A tryptophan near the start of a helix, just beyond a run of basic residues, is the most distinctive feature of this site on ribonuclease P protein component 4 from Methanosphaera stadtmanae. The binder is an antibody Fv.

Target: MSRRKRPNWINTIALERMQILFEQAEKEFSKHPERSDRYVKLTRNISTKYNIPLPNYWRGRFCKNCNKFLKPGSNLRVRLSNNTISRKCLECGDLKKVPYTKKN

Starting Fv: VH: EVQLVQSGAEVKKPGESLKISCKGSGYTFTDSVIAWVRQMPGKGLEWMGMILIEFLVTRYSPSFQGQVTISADKSITTAYLQWSSLKASDTAMYYCARLGIDPDKYDQYWGQGTLVTVSS VL: DIVMTQTPLSSPVTLGQPASISCRSSQSLVDSDGYTYLSWLQQRPGQPPRLLIYKASTRDSGVPDRFSGSGAGTDFTLKISRVEAEDVGVYYCMQHVNFRETFGGGTKVEIK

In silico complex, binder last:
Amino acid sequence: MSRRKRPNWINTIALERMQILFEQAEKEFSKHPERSDRYVKLTRNISTKYNIPLPNYWRGRFCKNCNKFLKPGSNLRVRLSNNTISRKCLECGDLKKVPYTKKN
Amino acid sequence: EVQLVQSGAEVKKPGESLKISCKGSGYTFTDSVIAWVRQMPGKGLEWMGMILIEFLVTRYSPSFQGQVTISADKSITTAYLQWSSLKASDTAMYYCARLGIDPDKYDQYWGQGTLVTVSS
Amino acid sequence: DIVMTQTPLSSPVTLGQPASISCRSSQSLVDSDGYTYLSWLQQRPGQPPRLLIYKASTRDSGVPDRFSGSGAGTDFTLKISRVEAEDVGVYYCMQHVNFRETFGGGTKVEIK
Repeated sequence: MSRRKRPNWINTIALERMQILFEQAEKEFSKHPERSDRYVKLTRNISTKYNIPLPNYWRGRFCKNCNKFLKPGSNLRVRLSNNTISRKCLECGDLKKVPYTKKN
Repeated sequence: EVQLVQSGAEVKKPGESLKISCKGSGYTFTDSVIAWVRQMPGKGLEWMGMILIEFLVTRYSPSFQGQVTISADKSITTAYLQWSSLKASDTAMYYCARLGIDPDKYDQYWGQGTLVTVSS
Repeated sequence: DIVMTQTPLSSPVTLGQPASISCRSSQSLVDSDGYTYLSWLQQRPGQPPRLLIYKASTRDSGVPDRFSGSGAGTDFTLKISRVEAEDVGVYYCMQHVNFRETFGGGTKVEIK
């Protein structure tokens, strides 16, 4: 499978663009949440087109079911129970539970 | 099938502005890096800068930073190289070149060149 | 910037004989993906540059098999096994391991 491959520096520019979109999604959410939702779509399209995993700061910041931007304490409910983190999208009701993991 | 067609030769005086164009066809324009390359008479190739079309992100060689502006118009699949004030030392052939970003293909194509002559 | 050094500056050759062009980079052209971002360009008199070889050794579509590229790391060679009249021109090595492409100074191939 001797396929061509693009240089890694193109991926670096794509990553920079994803960060700009995140900053704008954060900035616009309170007054113009529909713009933040559009930035989620744009970011996911970049991730797919360039075959780049989403950066960690995007993880948990959009709903995989309805594609809306999520802000904890607003449209995302996060609860800690004994061995579980519960994340609920208040836009569509999607609920994700994961075991508690210790950060390093 | 893939073509990069540049605007025609230019004869200018020092101090005048100029915008030359590079129109692409036969490929997805937003899947492109367009580079501009200078070739002074009798000399080799010099990379001036580039634009990644999808995001309109530009990068310049230090020698050309602040001397030229690279831009593009996605709606007409055209990239541009622009001077606000030409100098006689800008006399050269200017090429655009396209590098595709599709991981499945290596697409490198060159325009025919635009001769720019700047003289009193 | 990555400096690209070509030798010789001029390569007069007898028709039908081989030509060999050397290119050396100031640092490795292998990116973290394992690929070598070294290309060879041909510029015939009065024409724009044309891609001949990419990834150090892969011929572009429509390039005759008398052109071959070799090398790794920082040292690269373009060979023309039997020079034909249409091969007259200037040959450039070029790197694009980063966004800022740089070119070798060029090697003029001419028939003597």

All structures and binding outcomes here are computational estimates, and none has been measured. Numbering is sequential along each chain. Binder residues carry HC (heavy chain) or LC (light chain), and unprefixed residues belong to the target. Each mutant is made from and compared with the running best, initially the starting Fv.

## Mutant 1

HC K105D reverses a charge that has no stable target contact. The modelled interface deteriorates. The aspartate is equally unengaged, so the effect seems indirect: HC V33 loses W9, and HC F55 loses A14.

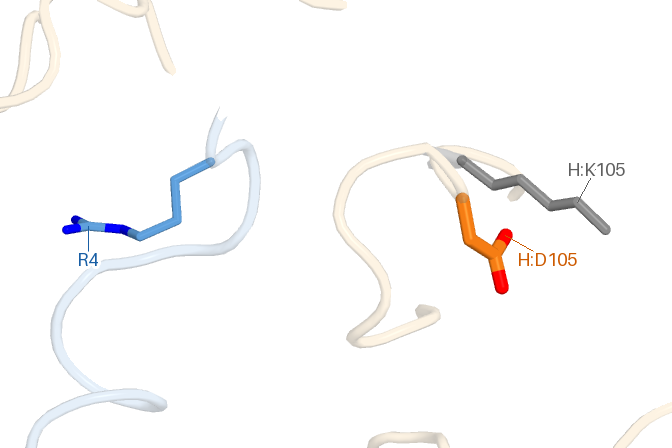
HC K105D near R4, with the old side chain gray, the new one orange and the target blue. The close-ups each come from a single predicted structure, whose polar contacts are dashed; a bond that most other predictions lack is treated as absent in the text.

## Mutant 2

HC D31A + HC L52F + LC V97M replaces, respectively, a salt bridge to K49, packing against I13 and a marginal W9 contact. The mutant is predicted to bind worse. HC F52 reaches both I10 and I13, but the pose shifts and the other two positions hold no contact. Losing that salt bridge, and another from HC R59 to E16, may outweigh the added packing.

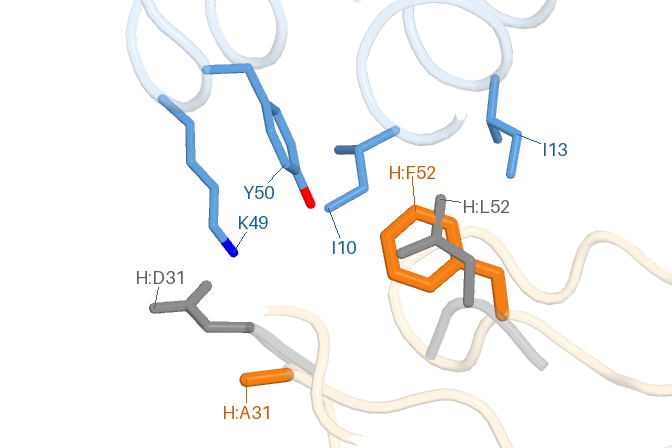
HC L52F + HC D31A with I10, I13, K49 and Y50.

## Mutant 3

In HC F55E + HC Y106F + LC Y37H, the original HC F55 lies against I13, A14, R17, I46 and Y50, HC Y106 has no regular partner, and LC Y37 meets P7. The modelled interface deteriorates sharply, leaving no reliable pose. Placing a carboxylate against a largely hydrophobic patch is a plausible cause, though it is not isolated.

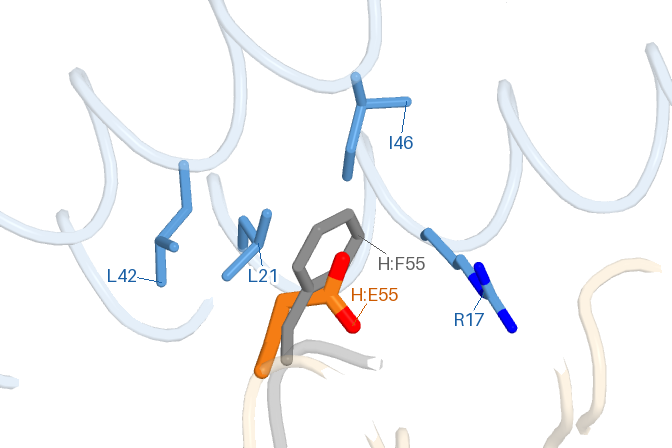
HC F55E with R17, L21, L42 and I46, the old binder superimposed on the new pose.

## Mutant 4

LC N98W enlarges a residue that grazes W9. Predicted binding is worse. The indole adds no real packing and may disturb its neighbors, since LC D31 loses N8.

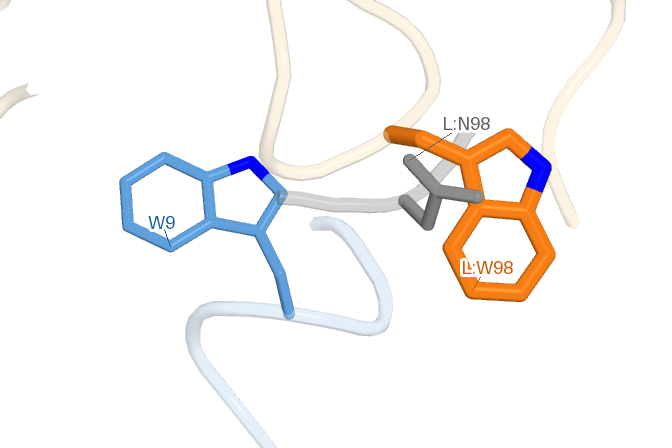
LC N98W beside W9.

## Mutant 5

HC T30D + HC Y106F + LC D33K alters peripheral residues: the first brushes K49, the second is unengaged and the third brushes N8. The modelled interface deteriorates. The replacements only skim K49, R4 and S2. A shifted pose, lacking the HC R59 salt bridge to E16, may be responsible.

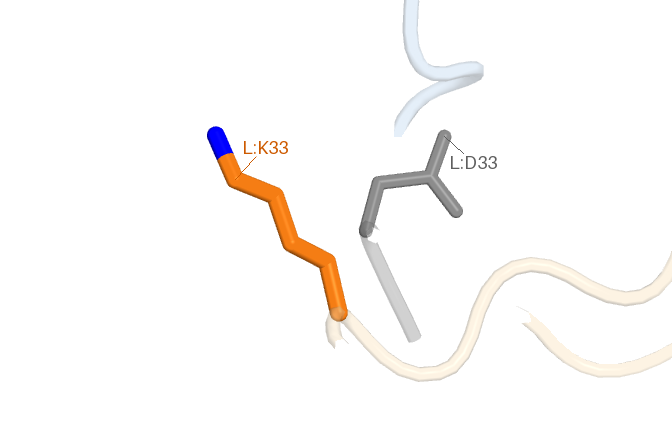
LC D33K, with the old binder superimposed on the new pose.

## Mutant 6

LC D31T replaces an aspartate that nestles against N8 and hydrogen-bonds to it. The Fv is predicted to bind worse. Threonine keeps neither interaction and the pose moves, suggesting that the aspartate helps anchor CDR-L1.

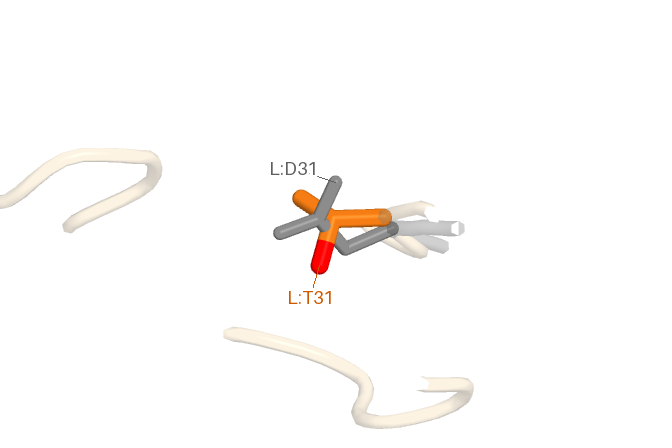
LC D31T, with the old binder overlaid on the new pose.

## Mutant 7

LC F99S removes a CDR-L3 ring that rests against W9. The modelled interface improves, and this mutant becomes the running best. Serine still contacts W9, so a small side chain may accommodate the indole more comfortably.

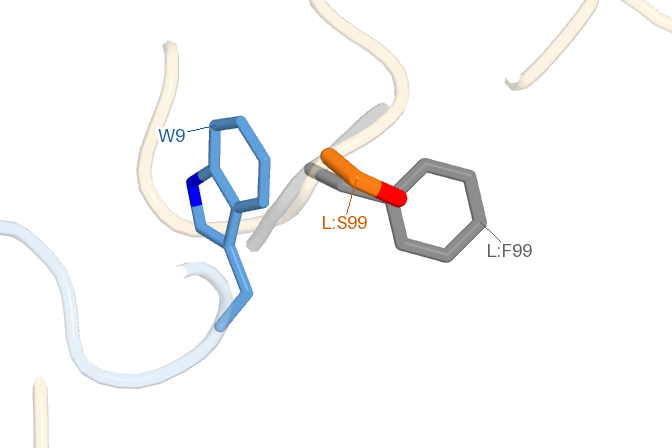
LC F99S beside W9.

## Mutant 8

HC D31E + LC S32Y changes a salt-bridge partner of K49 and a hydrogen-bond partner of N8. Binding is predicted to be worse. The tyrosine lies against N8 and hydrogen-bonds to N11, but the glutamate loses K49. That bridge may depend on side-chain length as well as charge.

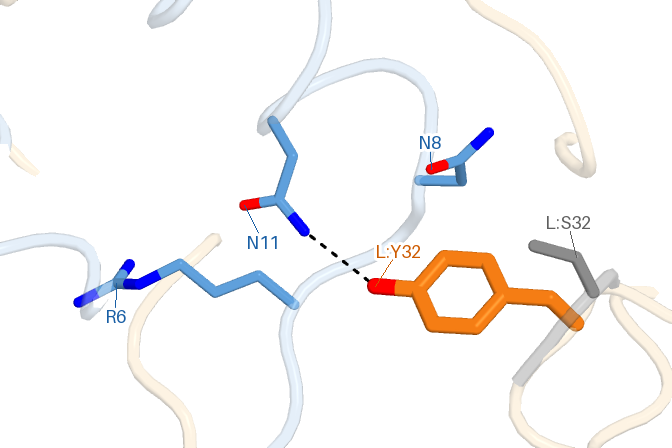
LC S32Y with R6, N8 and N11.

## Mutant 9

HC F55I replaces the CDR-H2 ring spanning I13, A14, R17, I46 and Y50. Predicted binding is essentially unchanged, and the running best stands. Isoleucine retains A14, R17 and I46, while HC R59 picks up I13. An aliphatic side chain therefore appears sufficient here.

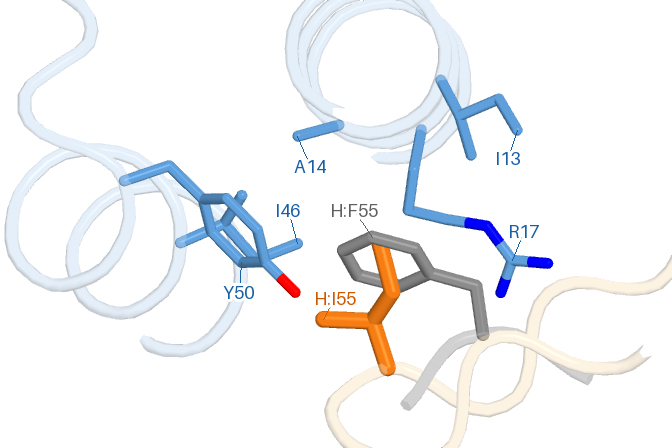
HC F55I with I13, A14, R17, I46 and Y50.

## Mutant 10

In HC I101N + HC D104Q + LC Y35A, the isoleucine contacts I10 and Y50 and has a backbone hydrogen bond with R6, the aspartate currently has no stable partner, and the tyrosine meets K5. The modelled interface deteriorates. HC N101 engages R4 and R6, while the other replacements hold no contact. Lost packing on I10, Y50 and K5 may explain the decline.

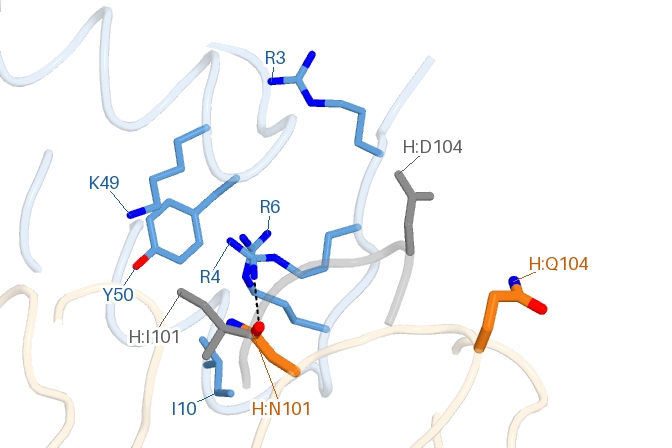
HC I101N + HC D104Q with R3, R4, R6, I10, K49 and Y50.

## Mutant 11

HC Y106T shrinks a CDR-H3 residue with no persistent target contact. The mutant is predicted to bind worse. Threonine makes none either, but HC M50 loses W9 and LC D31 loses packing on N8. The ring may support the surrounding loops.

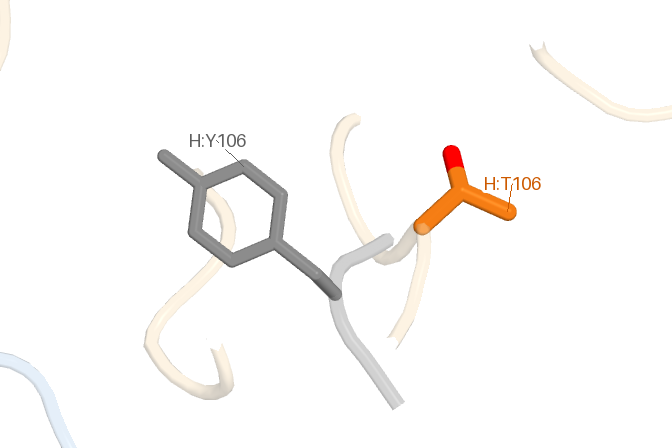
HC Y106T, with the old binder superimposed on the new pose.

## Mutant 12

HC L52F + HC I101T changes a leucine against I13 and the isoleucine contacting R6, I10 and Y50. The Fv is predicted to bind better, and both mutations are carried forward. HC F52 spans I10, I13 and Y50, while HC T101 keeps I10. The larger ring may take over surface on Y50 that the smaller threonine vacates, although neither mutation is tested alone.

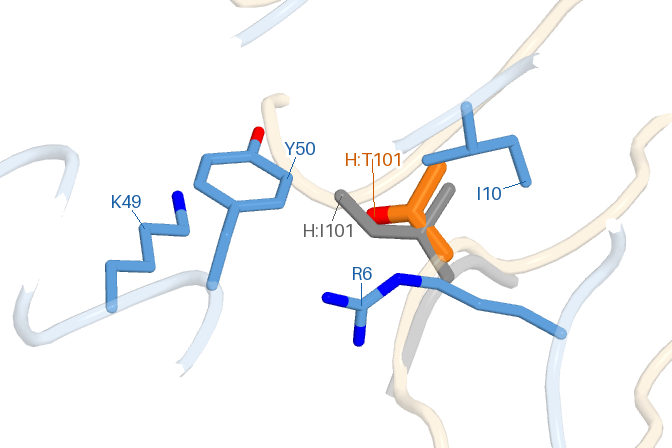
HC I101T with R6, I10, K49 and Y50.

## Mutant 13

LC V30L + LC D33N + LC H96S replaces an unengaged valine, an aspartate grazing K5 and R6, and a histidine with a backbone hydrogen bond to W9. The modelled interface improves slightly, and all three join the running best. LC L30 stays unengaged and LC S96 keeps the backbone bond. The gain may come from CDR-L1, where LC N33 hydrogen-bonds to the R6 backbone and LC D31 and LC S32 gain contacts with N8.

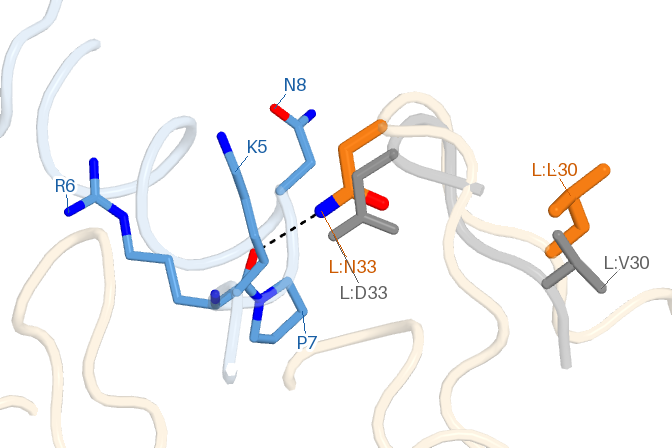
LC D33N + LC V30L with K5, R6, P7 and N8.

## Mutant 14

HC E54I + HC T101I removes a glutamate that salt-bridges K49 and hydrogen-bonds to Y50, along with a threonine contacting R6 and I10. Predicted binding is far worse. HC I101 meets I10 and Y50, but HC I54 only skims Y50, which both HC F52 and HC F55 lose. Since earlier running bests tolerate HC I101, loss of the glutamate is the likelier main cause.

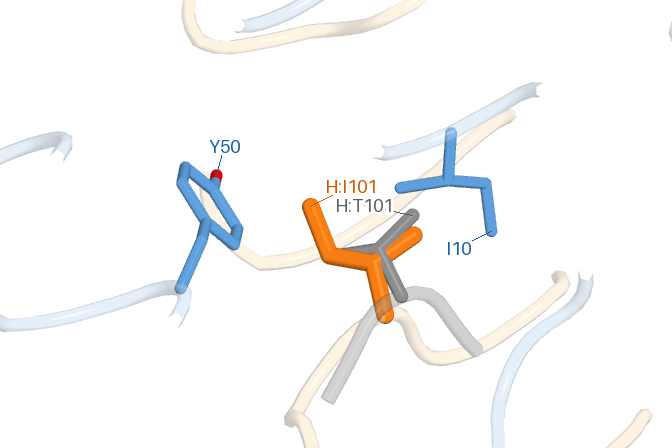
HC T101I with I10 and Y50.

## Mutant 15

LC S96I enlarges the serine whose backbone hydrogen-bonds to W9. The modelled interface probably deteriorates. Isoleucine keeps that bond and adds packing on P7, but HC V57 loses I13 and HC T101 loses its bond to R6. These mixed changes offer no clear explanation.

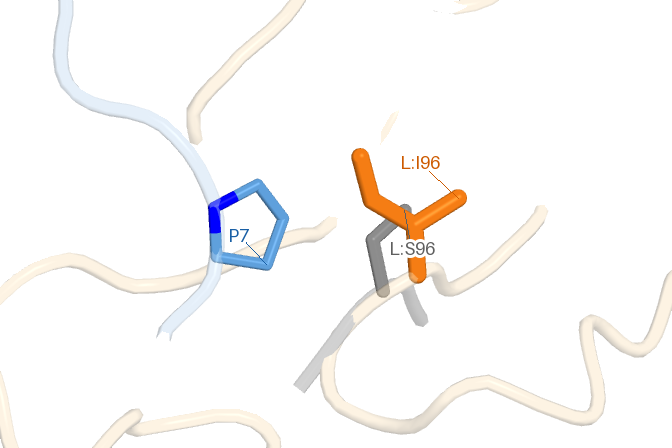
LC S96I beside P7.

## Mutant 16

HC Y106D + LC V97F replaces a tyrosine now resting on R4 and P7 and a valine grazing W9. The mutant is predicted to bind worse. The aspartate salt-bridges R4 but gives up P7, and the phenylalanine remains marginal. The new charge pair apparently cannot offset lost packing, which includes HC V33 on W9 and HC T101 on I10.

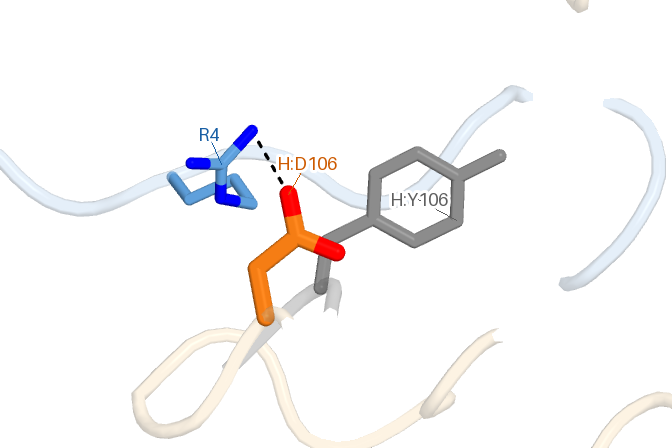
HC Y106D near R4, with the old binder overlaid on the new pose.

## Mutant 17

HC P103L replaces a CDR-H3 proline lying against R6. The modelled interface is comparable, and the mutation is not kept. Leucine additionally reaches K49, Y50 and N51, a gain perhaps offset by greater loop flexibility and the lost bond between HC T101 and R6.

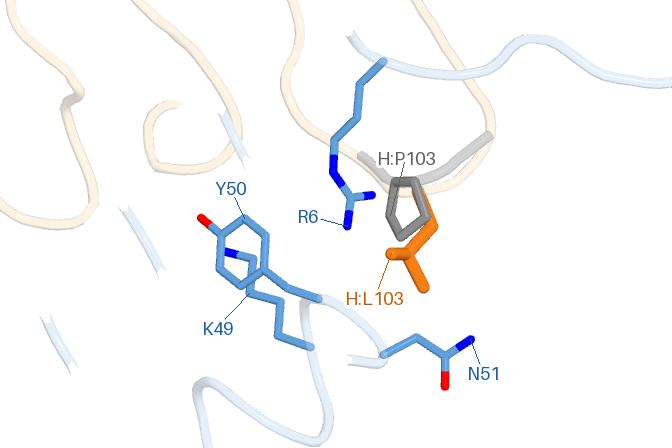
HC P103L with R6, K49, Y50 and N51.

## Mutant 18

HC V33Q puts a polar side chain where valine meets W9. Predicted binding stays about the same, and the valine is retained. Glutamine also packs against W9, and gains elsewhere seem to balance losses at N8 and I13.

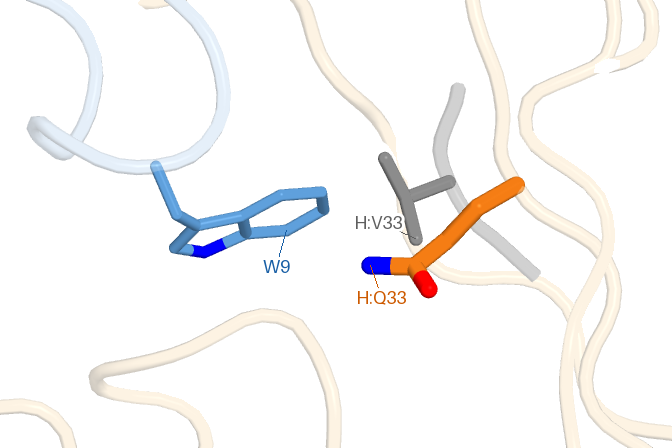
HC V33Q beside W9.

## Final design and site preferences

The overall best is mutant 13, which carries HC L52F + HC I101T + LC V30L + LC D33N + LC H96S + LC F99S. It is predicted to bind far better than the starting Fv, with moderate confidence in the modelled interface.

Final Fv: VH: EVQLVQSGAEVKKPGESLKISCKGSGYTFTDSVIAWVRQMPGKGLEWMGMIFIEFLVTRYSPSFQGQVTISADKSITTAYLQWSSLKASDTAMYYCARLGTDPDKYDQYWGQGTLVTVSS VL: DIVMTQTPLSSPVTLGQPASISCRSSQSLLDSNGYTYLSWLQQRPGQPPRLLIYKASTRDSGVPDRFSGSGAGTDFTLKISRVEAEDVGVYYCMQSVNSRETFGGGTKVEIK

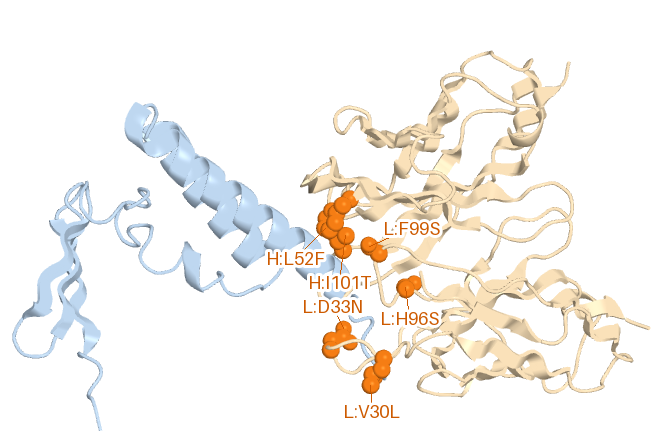
The final complex, with the target pale blue, the binder pale orange and side chains that differ from the start as orange spheres.

The predictions favor hydrophobic CDR-H2 side chains over the helical patch around I10, I13, I46 and Y50: phenylalanine or isoleucine at HC 55, and HC F52 paired with HC T101 in CDR-H3. Complementary charges border the patch, with HC D31 and HC E54 at K49 and HC R59 at E16.

Beside W9, the models prefer serine to phenylalanine at LC 99, and N8 and the R6 backbone suit the short polar side chains of LC D31, LC S32 and LC N33. The basic N-terminal loop is met by acids (HC D104, HC D107 and LC D60) and tyrosines (HC Y106, LC Y35, LC Y37 and LC Y54).

The predictions argue against tryptophan at LC 98, threonine at LC 31 or HC 106, aspartate at HC 105 and probably isoleucine at LC 96. On the less direct evidence of combined mutations, they also disfavor an acid at HC 55 and replacement of either acid facing K49.